# Around a Proline: Reading One Face of a Dabb Domain

Start with a proline. It sits where one helix of the target ends, a histidine turns the corner, and a second helix sets off. A proline there gives a binder a firm, greasy surface with no charge to satisfy. To one side lie two aspartates, and to the other a strip of valine, leucine, glutamate and arginine.

The target is a stress responsive alpha-beta barrel domain protein, Dabb, from Euzebya. The binder is a 66-residue minibinder. Everything you are about to hear, structures and outcomes alike, is computed, and nothing has been measured at the bench.

Target sequence: MLTHIVLFDVDTPDNAEEVVRRLTEMAPKIDVVESLEVGRDVIGSDRSWQIGLIVKLADRDALDTYATHPEHVAVLEFIRAVVTRSAAVDFIS

Starting design: SLTARERLKQTLRKYVREHAKEGNPFGLLLVAEVALRRGFSVADFIEPGQTPEQRRAVEEAFRAAQ

Predicted structure:
Amino acid sequence: MLTHIVLFDVDTPDNAEEVVRRLTEMAPKIDVVESLEVGRDVIGSDRSWQIGLIVKLADRDALDTYATHPEHVAVLEFIRAVVTRSAAVDFIS
Amino acid sequence: SLTARERLKQTLRKYVREHAKEGNPFGLLLVAEVALRRGFSVADFIEPGQTPEQRRAVEEAFRAAQ
Repeated sequence: MLTHIVLFDVDTPDNAEEVVRRLTEMAPKIDVVESLEVGRDVIGSDRSWQIGLIVKLADRDALDTYATHPEHVAVLEFIRAVVTRSAAVDFIS
Repeated sequence: SLTARERLKQTLRKYVREHAKEGNPFGLLLVAEVALRRGFSVADFIEPGQTPEQRRAVEEAFRAAQ
């Protein structure tokens, strides 16, 4: 199993809501997504990020399929226009 | 029966066709980056049904991804 985690900040709270909505609606359209959790931070500390995303995928081939999927590309086009910083990690378990 | 690598290639070819028809250079760049990392080449993604403009967009995406 591959776990794909992304943390990111965006320019406005309205756009943070929109990112969460788009990622949530995207998930059932991509067959290789085994699970997707996305949400807004509820703590707001100095080290907090605004949005957390966790995607579970079967393997590296599934990650490559996910990354290039037209539904994901459409969401990523929106995210790129509003993101101010991001970090990611991908690990096998 | 197709191998996992061949199934991935066919999936990526499908997405190149979709992004090229939409005129989406960002989508083409993402596919090209994955394709090159997995050992495919631009030749795997040039197809007879592409217009000259679509073919140029695919070629440019693979150049940019190198």

The proline is target Pro70, and the histidine is His69. Before them, on the first target helix, come Arg60, Asp61, Asp64, Thr65 and Thr68. After them, on the second, come Val73, Leu76, Glu77 and Arg80.

The binder lays two helices here. From helix 1, Leu8 rests on target Asp64, Leu12 on Thr68, Tyr15 on Thr68, His69 and Pro70, and His19 on Pro70 and Val73. Asn24, in the loop, hydrogen-bonds to target Glu77. From helix 2, Phe26 covers the far end, Leu30 meets Val73, Val31 meets Thr68, and Val34 meets Asp64 and Thr68. Arg37 and Arg38 reach the aspartates, with target Arg60 uncomfortably close by.

This design is the first reference. Each variant is compared with the reference of the moment, which changes only when a variant beats it.

## The Val73 to Arg80 strip

We begin on helix 2 with F26E. In the reference, binder Phe26 lies against target Val73, Leu76, Glu77 and Arg80. If F26E is made, the binder is predicted to bind the target much worse, so the reference stays. The new Glu26 does form a salt bridge with target Arg80, but it also sits near Glu77, a like charge, and its contacts with Val73 and Leu76 are gone. Probably one good charge pair doesn't repay the loss of a greasy ring beside a second negative charge.

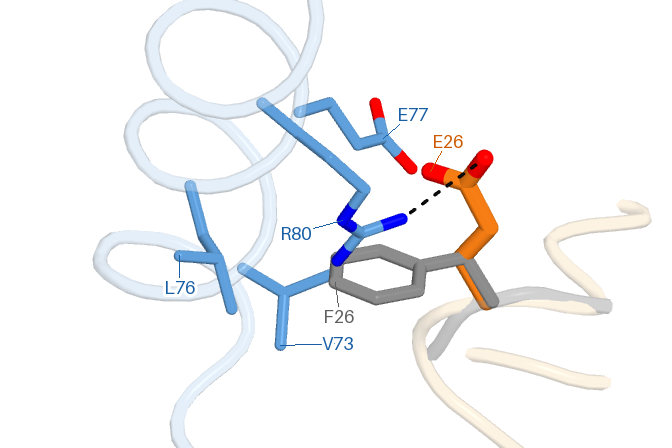
F26E on the binder, with the old side chain in gray, the new one in orange and target Val73, Leu76, Glu77 and Arg80 in blue. Here and below, any dashes link polar atoms that lie close in one sampled model; the text counts only contacts that most of the models share.

The next variant is F26L/V34L. Phe26 has the contacts we just saw, and binder Val34, further along helix 2, touches target Asp64 and Thr68. So, F26L/V34L versus the reference: the variant is predicted to bind far more weakly, and it is set aside. Leu26 keeps Val73, Leu76 and Arg80 but loses Glu77, while Leu34 touches the same two residues as before. Elsewhere, Leu12 loses Thr68 and Arg38 no longer packs against Asp64. The contacts don't explain so large a drop, and the two mutations can't be separated.

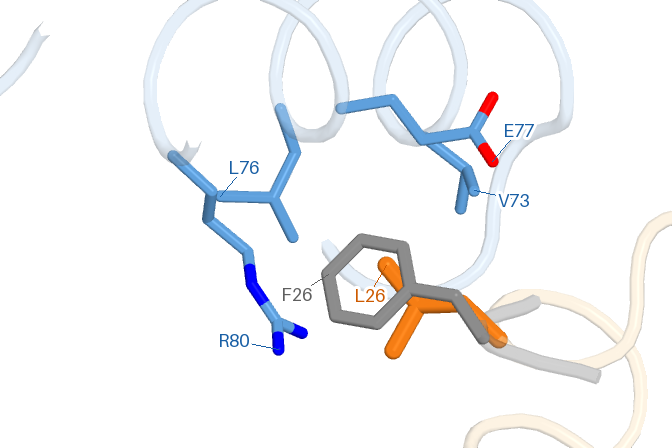
F26L on the binder, beside target Val73, Leu76, Glu77 and Arg80.

Now F26Q/G27I. Phe26 is again the large contact, and its neighbor Gly27 only grazes target Val73. For this variant, the entry under F26Q/G27I reads: predicted to be strongly destabilizing for binding. The reference holds. The model can't place this binder on the target with any certainty, so there are no new contacts to read. Glutamine gives up the aromatic ring and isoleucine adds bulk where there was none. Either could be at fault.

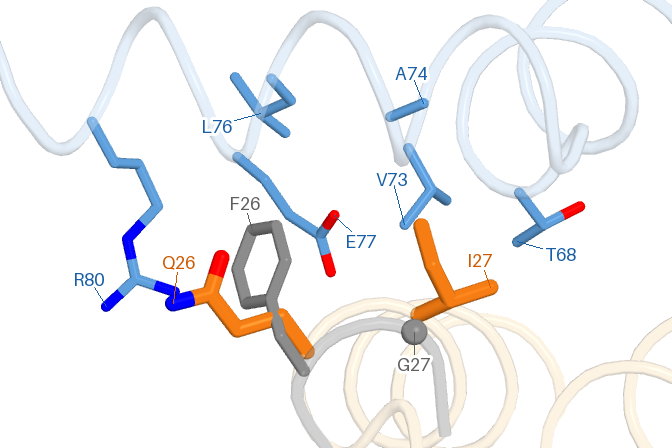
F26Q/G27I laid onto the earlier design's pose, with target Thr68, Val73, Ala74, Leu76, Glu77 and Arg80.

## From the aspartates back to Glu77

At the other end of helix 2, the mutation is R38H. Binder Arg38 makes salt bridges with target Asp61 and Asp64 and packs against Asp64, at the price of having Arg60 nearby. Bottom line on R38H: poorer predicted binding, and the reference is unchanged. His38 keeps a hydrogen bond to Asp64, but both salt bridges disappear. Small gains elsewhere, including a hydrogen bond from binder His19 to the backbone of Thr68, don't make up for it. The likely reason is charge, since histidine is mostly neutral near physiological pH and two aspartates call for a full positive one.

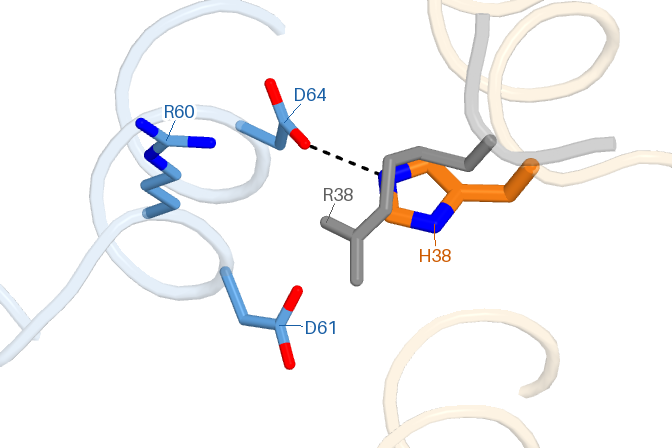
R38H on the binder, beside target Arg60, Asp61 and Asp64.

Back to position 26 with F26N, alone this time. The residue replaced is still the phenylalanine covering Val73, Leu76, Glu77 and Arg80. If F26N is made, the binder is predicted to bind the target worse, and the reference remains. Asn26 only brushes Glu77 and Arg80, and it misses Val73 and Leu76 altogether. Asparagine is small and polar, so it probably leaves this strip uncovered.

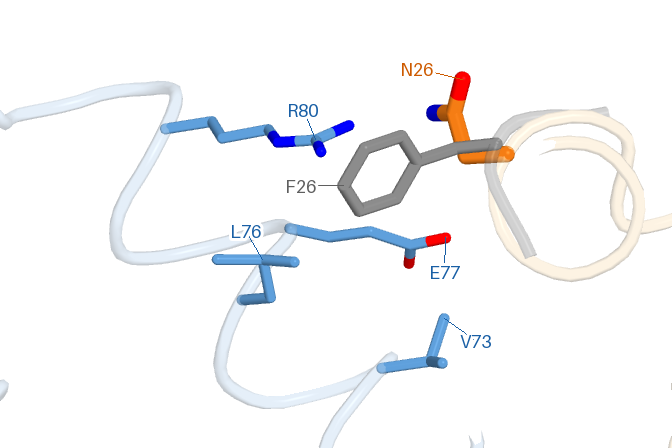
F26N on the binder, beside target Val73, Leu76, Glu77 and Arg80.

## The corner at Thr68, His69 and Pro70

We move to helix 1 and the proline itself. The mutation is Y15R, and binder Tyr15 packs on target Thr68, His69 and Pro70. So, Y15R versus the reference: the variant is predicted to bind tighter, and it becomes the new reference. Arg15 keeps all three of those contacts and adds hydrogen bonds to the backbone of Thr65 and Thr68, plus one to Thr68 itself. Around it, Leu8 reaches Asp61, Thr11 meets Thr65 and Glu18 meets Pro70, though Leu12 loosens from Thr68. A long side chain that can both pack and hydrogen-bond probably gets more from this corner than tyrosine does.

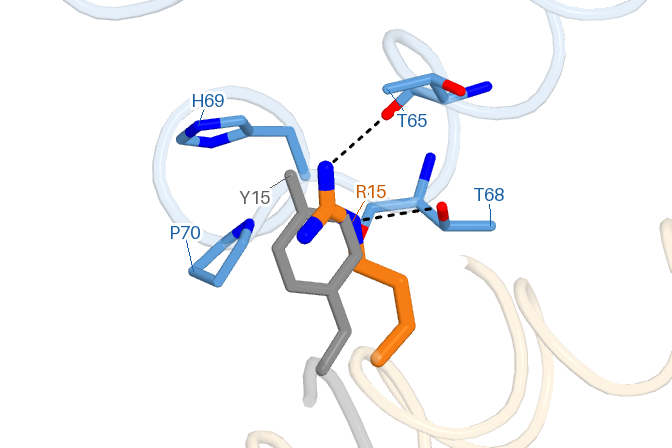
Y15R on the binder, beside target Thr65, Thr68, His69 and Pro70.

With Arg15 in place, the next variant is E18K/R37E, one charge reversal on each helix. Binder Glu18 packs on target Pro70, and Arg37 now has only a like charge, Arg60, close by. The entry for E18K/R37E reads: predicted to be strongly destabilizing for binding. The reference stays. No trustworthy placement comes back for this binder. On paper, a glutamate near Arg60 looks sensible, so the contacts don't explain the result, and the pair doesn't tell us which reversal matters.

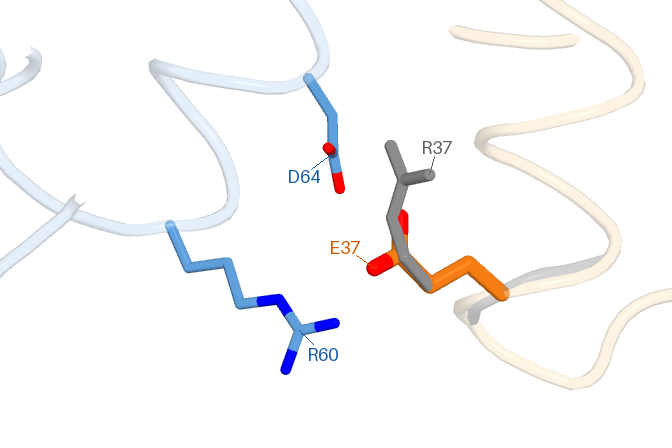
R37E laid onto the earlier design's pose, with target Arg60 and Asp64.

One turn back along helix 1 is L12V. Binder Leu12 has only a marginal contact with target Thr68. Bottom line on L12V: much poorer predicted binding, and the reference stands. Val12 has no lasting contact with the target, and Leu8 loses Asp61. So slight a contact can't account for so large a loss. Leucine's extra size may matter inside the binder instead, but the contacts to the target can't show that.

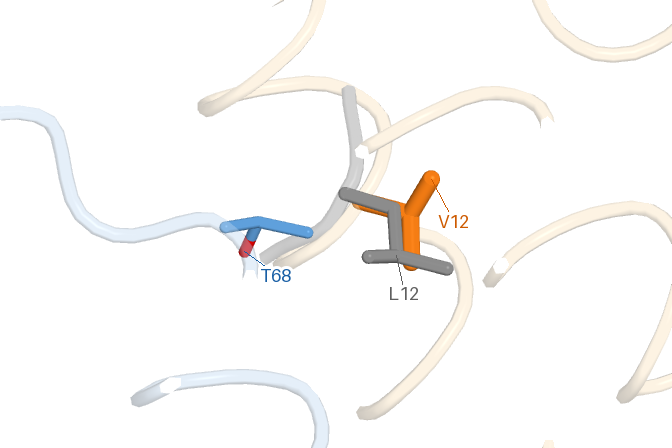
L12V on the binder, beside target Thr68.

## Thr68 and the far strip together

Helix 2 again, with F26Y/V31T. Binder Phe26 covers Val73, Leu76, Glu77 and Arg80, and Val31 packs on target Thr68. If F26Y/V31T is made, the binder is predicted to bind the target better, and this variant is carried forward as the reference. Tyr26 holds Leu76, Glu77 and Arg80 but lets go of Val73, and Thr31 still packs on Thr68. Leu8 loses Asp61 and Leu30 loses Leu76. By count of neighbors nothing is gained. Both mutations add a hydroxyl group, which may suit the polar parts of this surface, but the credit can't be divided between them.

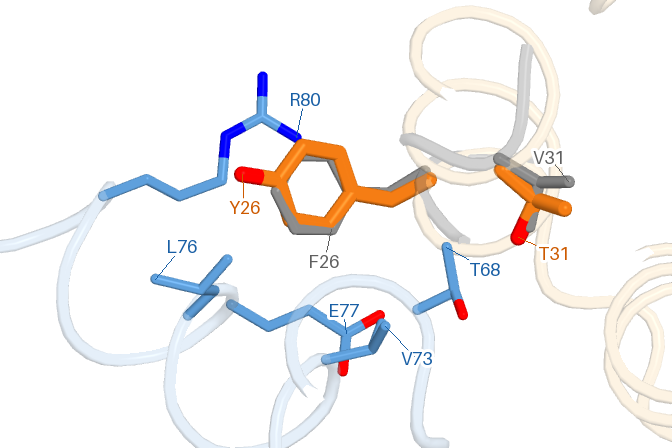
F26Y/V31T on the binder, beside target Thr68, Val73, Leu76, Glu77 and Arg80.

At position 12 there is also L12R. The leucine still just grazes target Thr68. So, L12R versus the reference: the variant is predicted to bind far more weakly, and the reference is kept. The model finds no dependable placement. Arginine brings a charge to a spot held by a greasy side chain, and that is probably costly, whether the cost falls at the interface or within the binder.

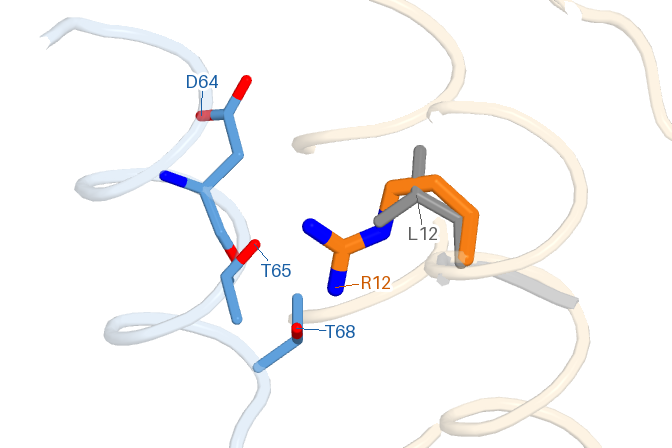
L12R laid onto the earlier design's pose, with target Asp64, Thr65 and Thr68.

Near the end of helix 1 comes H19F. Binder His19 hydrogen-bonds to the backbone of target Thr68 and packs on Pro70 and Val73. The entry for H19F reads: predicted to be neutral for binding. With nothing gained overall, the reference is unchanged. Phe19 keeps Pro70 and Val73 but gives up the hydrogen bond. Arg15 also loses its bond to the Thr65 backbone, and Glu18 its contact with Pro70. A greasier ring against proline and valine perhaps offsets those losses.

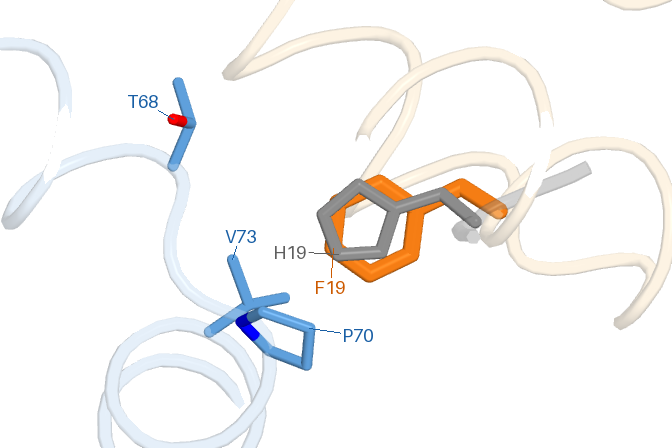
H19F on the binder, beside target Thr68, Pro70 and Val73.

## The Asp61 and Asp64 side

Position 38 returns with R38Q. Arg38 still bridges target Asp61 and Asp64 and still has Arg60 nearby. Bottom line on R38Q: much poorer predicted binding, and the reference stays. The variant has no reliable pose. Glutamine is polar and fairly long but carries no charge, so the missing positive charge is the likely problem.

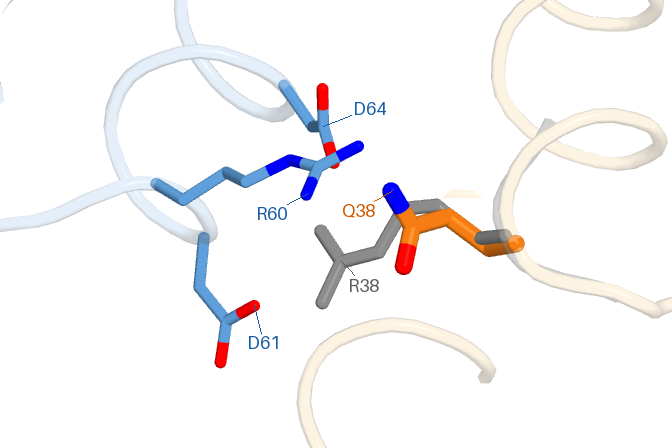
R38Q laid onto the earlier design's pose, with target Arg60, Asp61 and Asp64.

Next is E18V/V34H, again one mutation per helix. Binder Glu18 packs on target Pro70, and Val34 packs on Asp64 and Thr68. If E18V/V34H is made, the binder is predicted to bind the target much worse. The reference holds, and once more the modelled placement is too uncertain to read. Histidine is larger and more polar than the valine it replaces, which may not fit there, but Glu18 changed at the same time and the blame stays open.

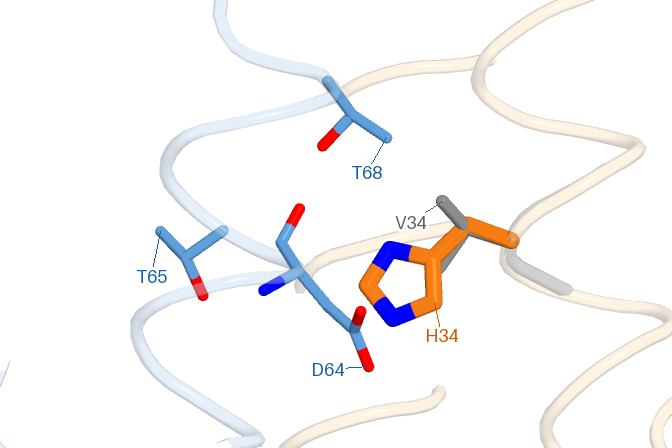
V34H laid onto the earlier design's pose, with target Asp64, Thr65 and Thr68.

Then R15L/R38Y, which replaces two arginines. Arg15 carries the hydrogen bonds to Thr65 and Thr68 and packs around the Pro70 corner, while Arg38 carries the salt bridges to Asp61 and Asp64. So, R15L/R38Y versus the reference: the variant is predicted to bind far more weakly, and it goes no further. It gets no clear pose. Neither leucine nor tyrosine can supply the lost positive charge, and that probably hurts, though the two losses can't be weighed separately.

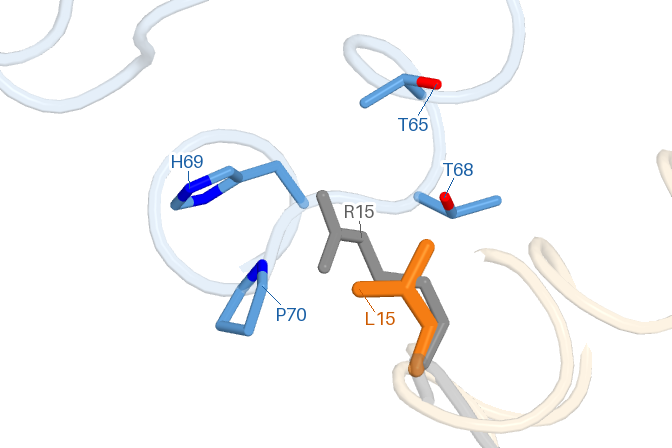
R15L laid onto the earlier design's pose, with target Thr65, Thr68, His69 and Pro70.

The variant T31Q/R38A stays on helix 2. Binder Thr31 packs on target Thr68, and Arg38 holds the two aspartates. The entry for T31Q/R38A reads: predicted to be strongly destabilizing for binding. The reference is kept, and no confident arrangement emerges. Alanine removes both the reach and the charge of Arg38, which fits the other results at that position. Glutamine at 31 may add to the harm.

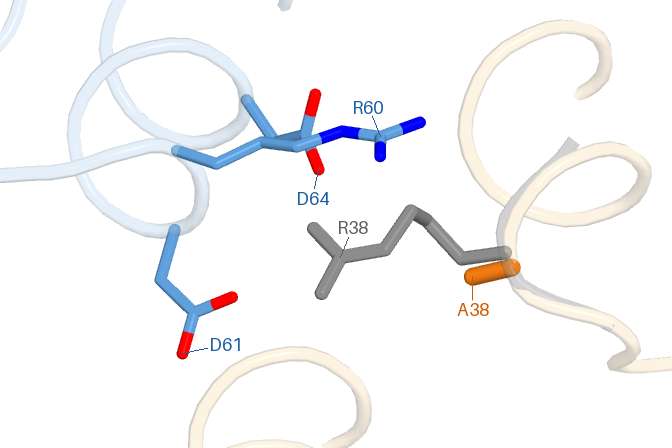
R38A laid onto the earlier design's pose, with target Arg60, Asp61 and Asp64.

R38N tests the position alone. The arginine it replaces has the same salt bridges to target Asp61 and Asp64. Bottom line on R38N: much poorer predicted binding, with the reference unchanged. The model again fails to settle on a pose. Asparagine is short and neutral, so it probably can't answer the aspartates.

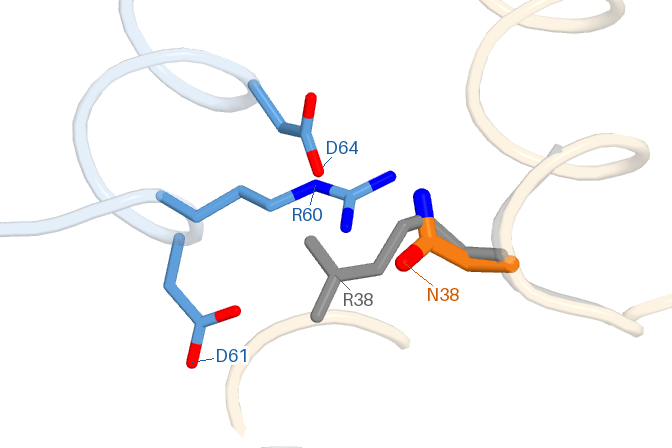
R38N laid onto the earlier design's pose, with target Arg60, Asp61 and Asp64.

## From Thr65 to Arg80

Now R15Y/Y26F, which puts back two side chains from the starting design. Arg15 makes the hydrogen bonds at Thr65 and Thr68, and Tyr26 packs on target Leu76, Glu77 and Arg80. If R15Y/Y26F is made, the binder is predicted to bind the target worse, so the reference stays. Tyr15 still packs on Thr68, His69 and Pro70 but has lost every hydrogen bond, and Phe26 touches the same three residues as Tyr26. The missing bonds at 15 are a likely cause, in line with Y15R on its own. Any share from position 26 is unresolved.

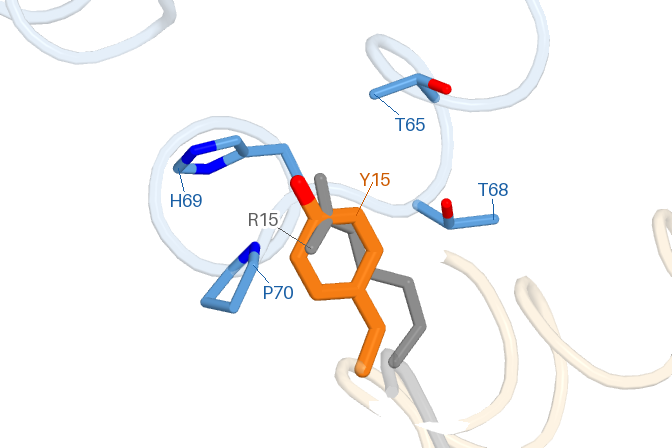
R15Y on the binder, beside target Thr65, Thr68, His69 and Pro70.

On helix 1, the mutation is T11R. Binder Thr11 packs on target Thr65. So, T11R versus the reference: the variant is predicted to bind far more weakly, and the reference remains. Arg11 does form a salt bridge with target Asp61. Yet Glu18 loses Pro70, and Asn24 loses its hydrogen bond to Glu77. Arginine is much larger than threonine, and its bulk may disturb the fit by more than the new charge pair returns.

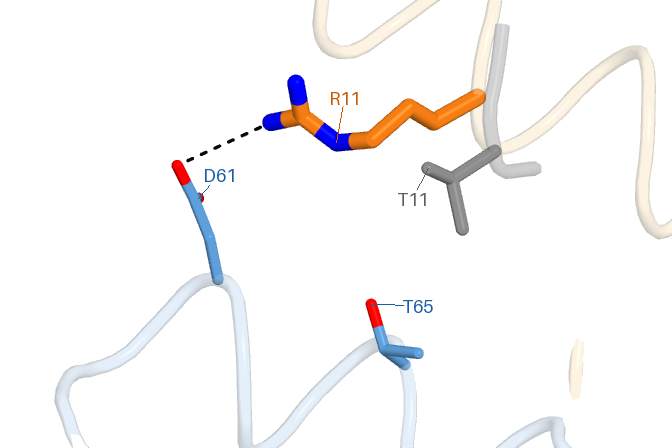
T11R on the binder, beside target Asp61 and Thr65.

And Y26Q, at the far strip. Binder Tyr26 packs on target Leu76, Glu77 and Arg80. The entry for Y26Q reads: predicted to be destabilizing for binding. The reference is unchanged. Gln26 keeps only Glu77, and Arg37 now sits close to Arg60, a like charge. Glutamine has no ring, so it probably covers Leu76 and Arg80 poorly.

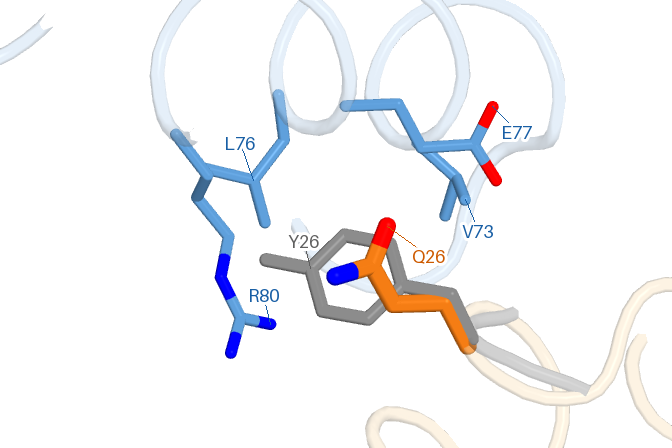
Y26Q on the binder, beside target Val73, Leu76, Glu77 and Arg80.

That leaves the reference as the overall best: the starting design with Y15R, F26Y and V31T. Its predicted binding is far better than the start's, and its modelled interface is a confident one.

Final design: SLTARERLKQTLRKRVREHAKEGNPYGLLLTAEVALRRGFSVADFIEPGQTPEQRRAVEEAFRAAQ

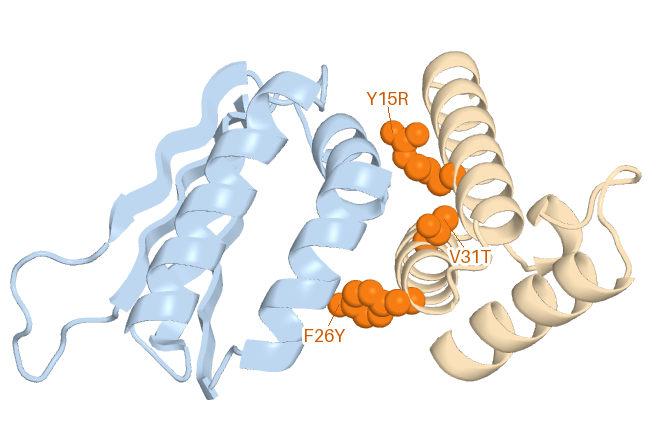
The whole final complex, with the target in pale blue, the binder in pale orange and the side chains that differ from the start as orange spheres.

## What this target wants from a binder

The predictions favor a binder that treats this site as three neighborhoods.

Beside target Asp61 and Asp64, they favor arginine at binder position 38. Histidine is worse, and glutamine and asparagine are much worse. Alanine and tyrosine also fail badly, though each came with a second mutation. Avoid giving up that positive charge, even with Arg60 nearby.

At the Thr68, His69 and Pro70 corner, they favor arginine at position 15, which packs and hydrogen-bonds at once. Position 19 is more forgiving, since histidine and phenylalanine come out about equal. Position 12 wants leucine, as both valine and arginine cost a great deal, for reasons the contacts don't show. Position 11 wants to stay small, because arginine is costly there even with a salt bridge to Asp61.

Along Leu76, Glu77 and Arg80, they favor an aromatic ring at position 26. Glutamate, asparagine and glutamine all lose when tried alone, and leucine loses in company. Tyrosine sits in the best design, but it arrived together with Thr31, so its edge over phenylalanine isn't proven.

Positions 18, 31, 34 and 37 changed only alongside others, so keep their current side chains as a cautious default, not a rule. The broader lesson is that a new salt bridge is not enough by itself. F26E and T11R each gain one, and both are predicted to bind much worse.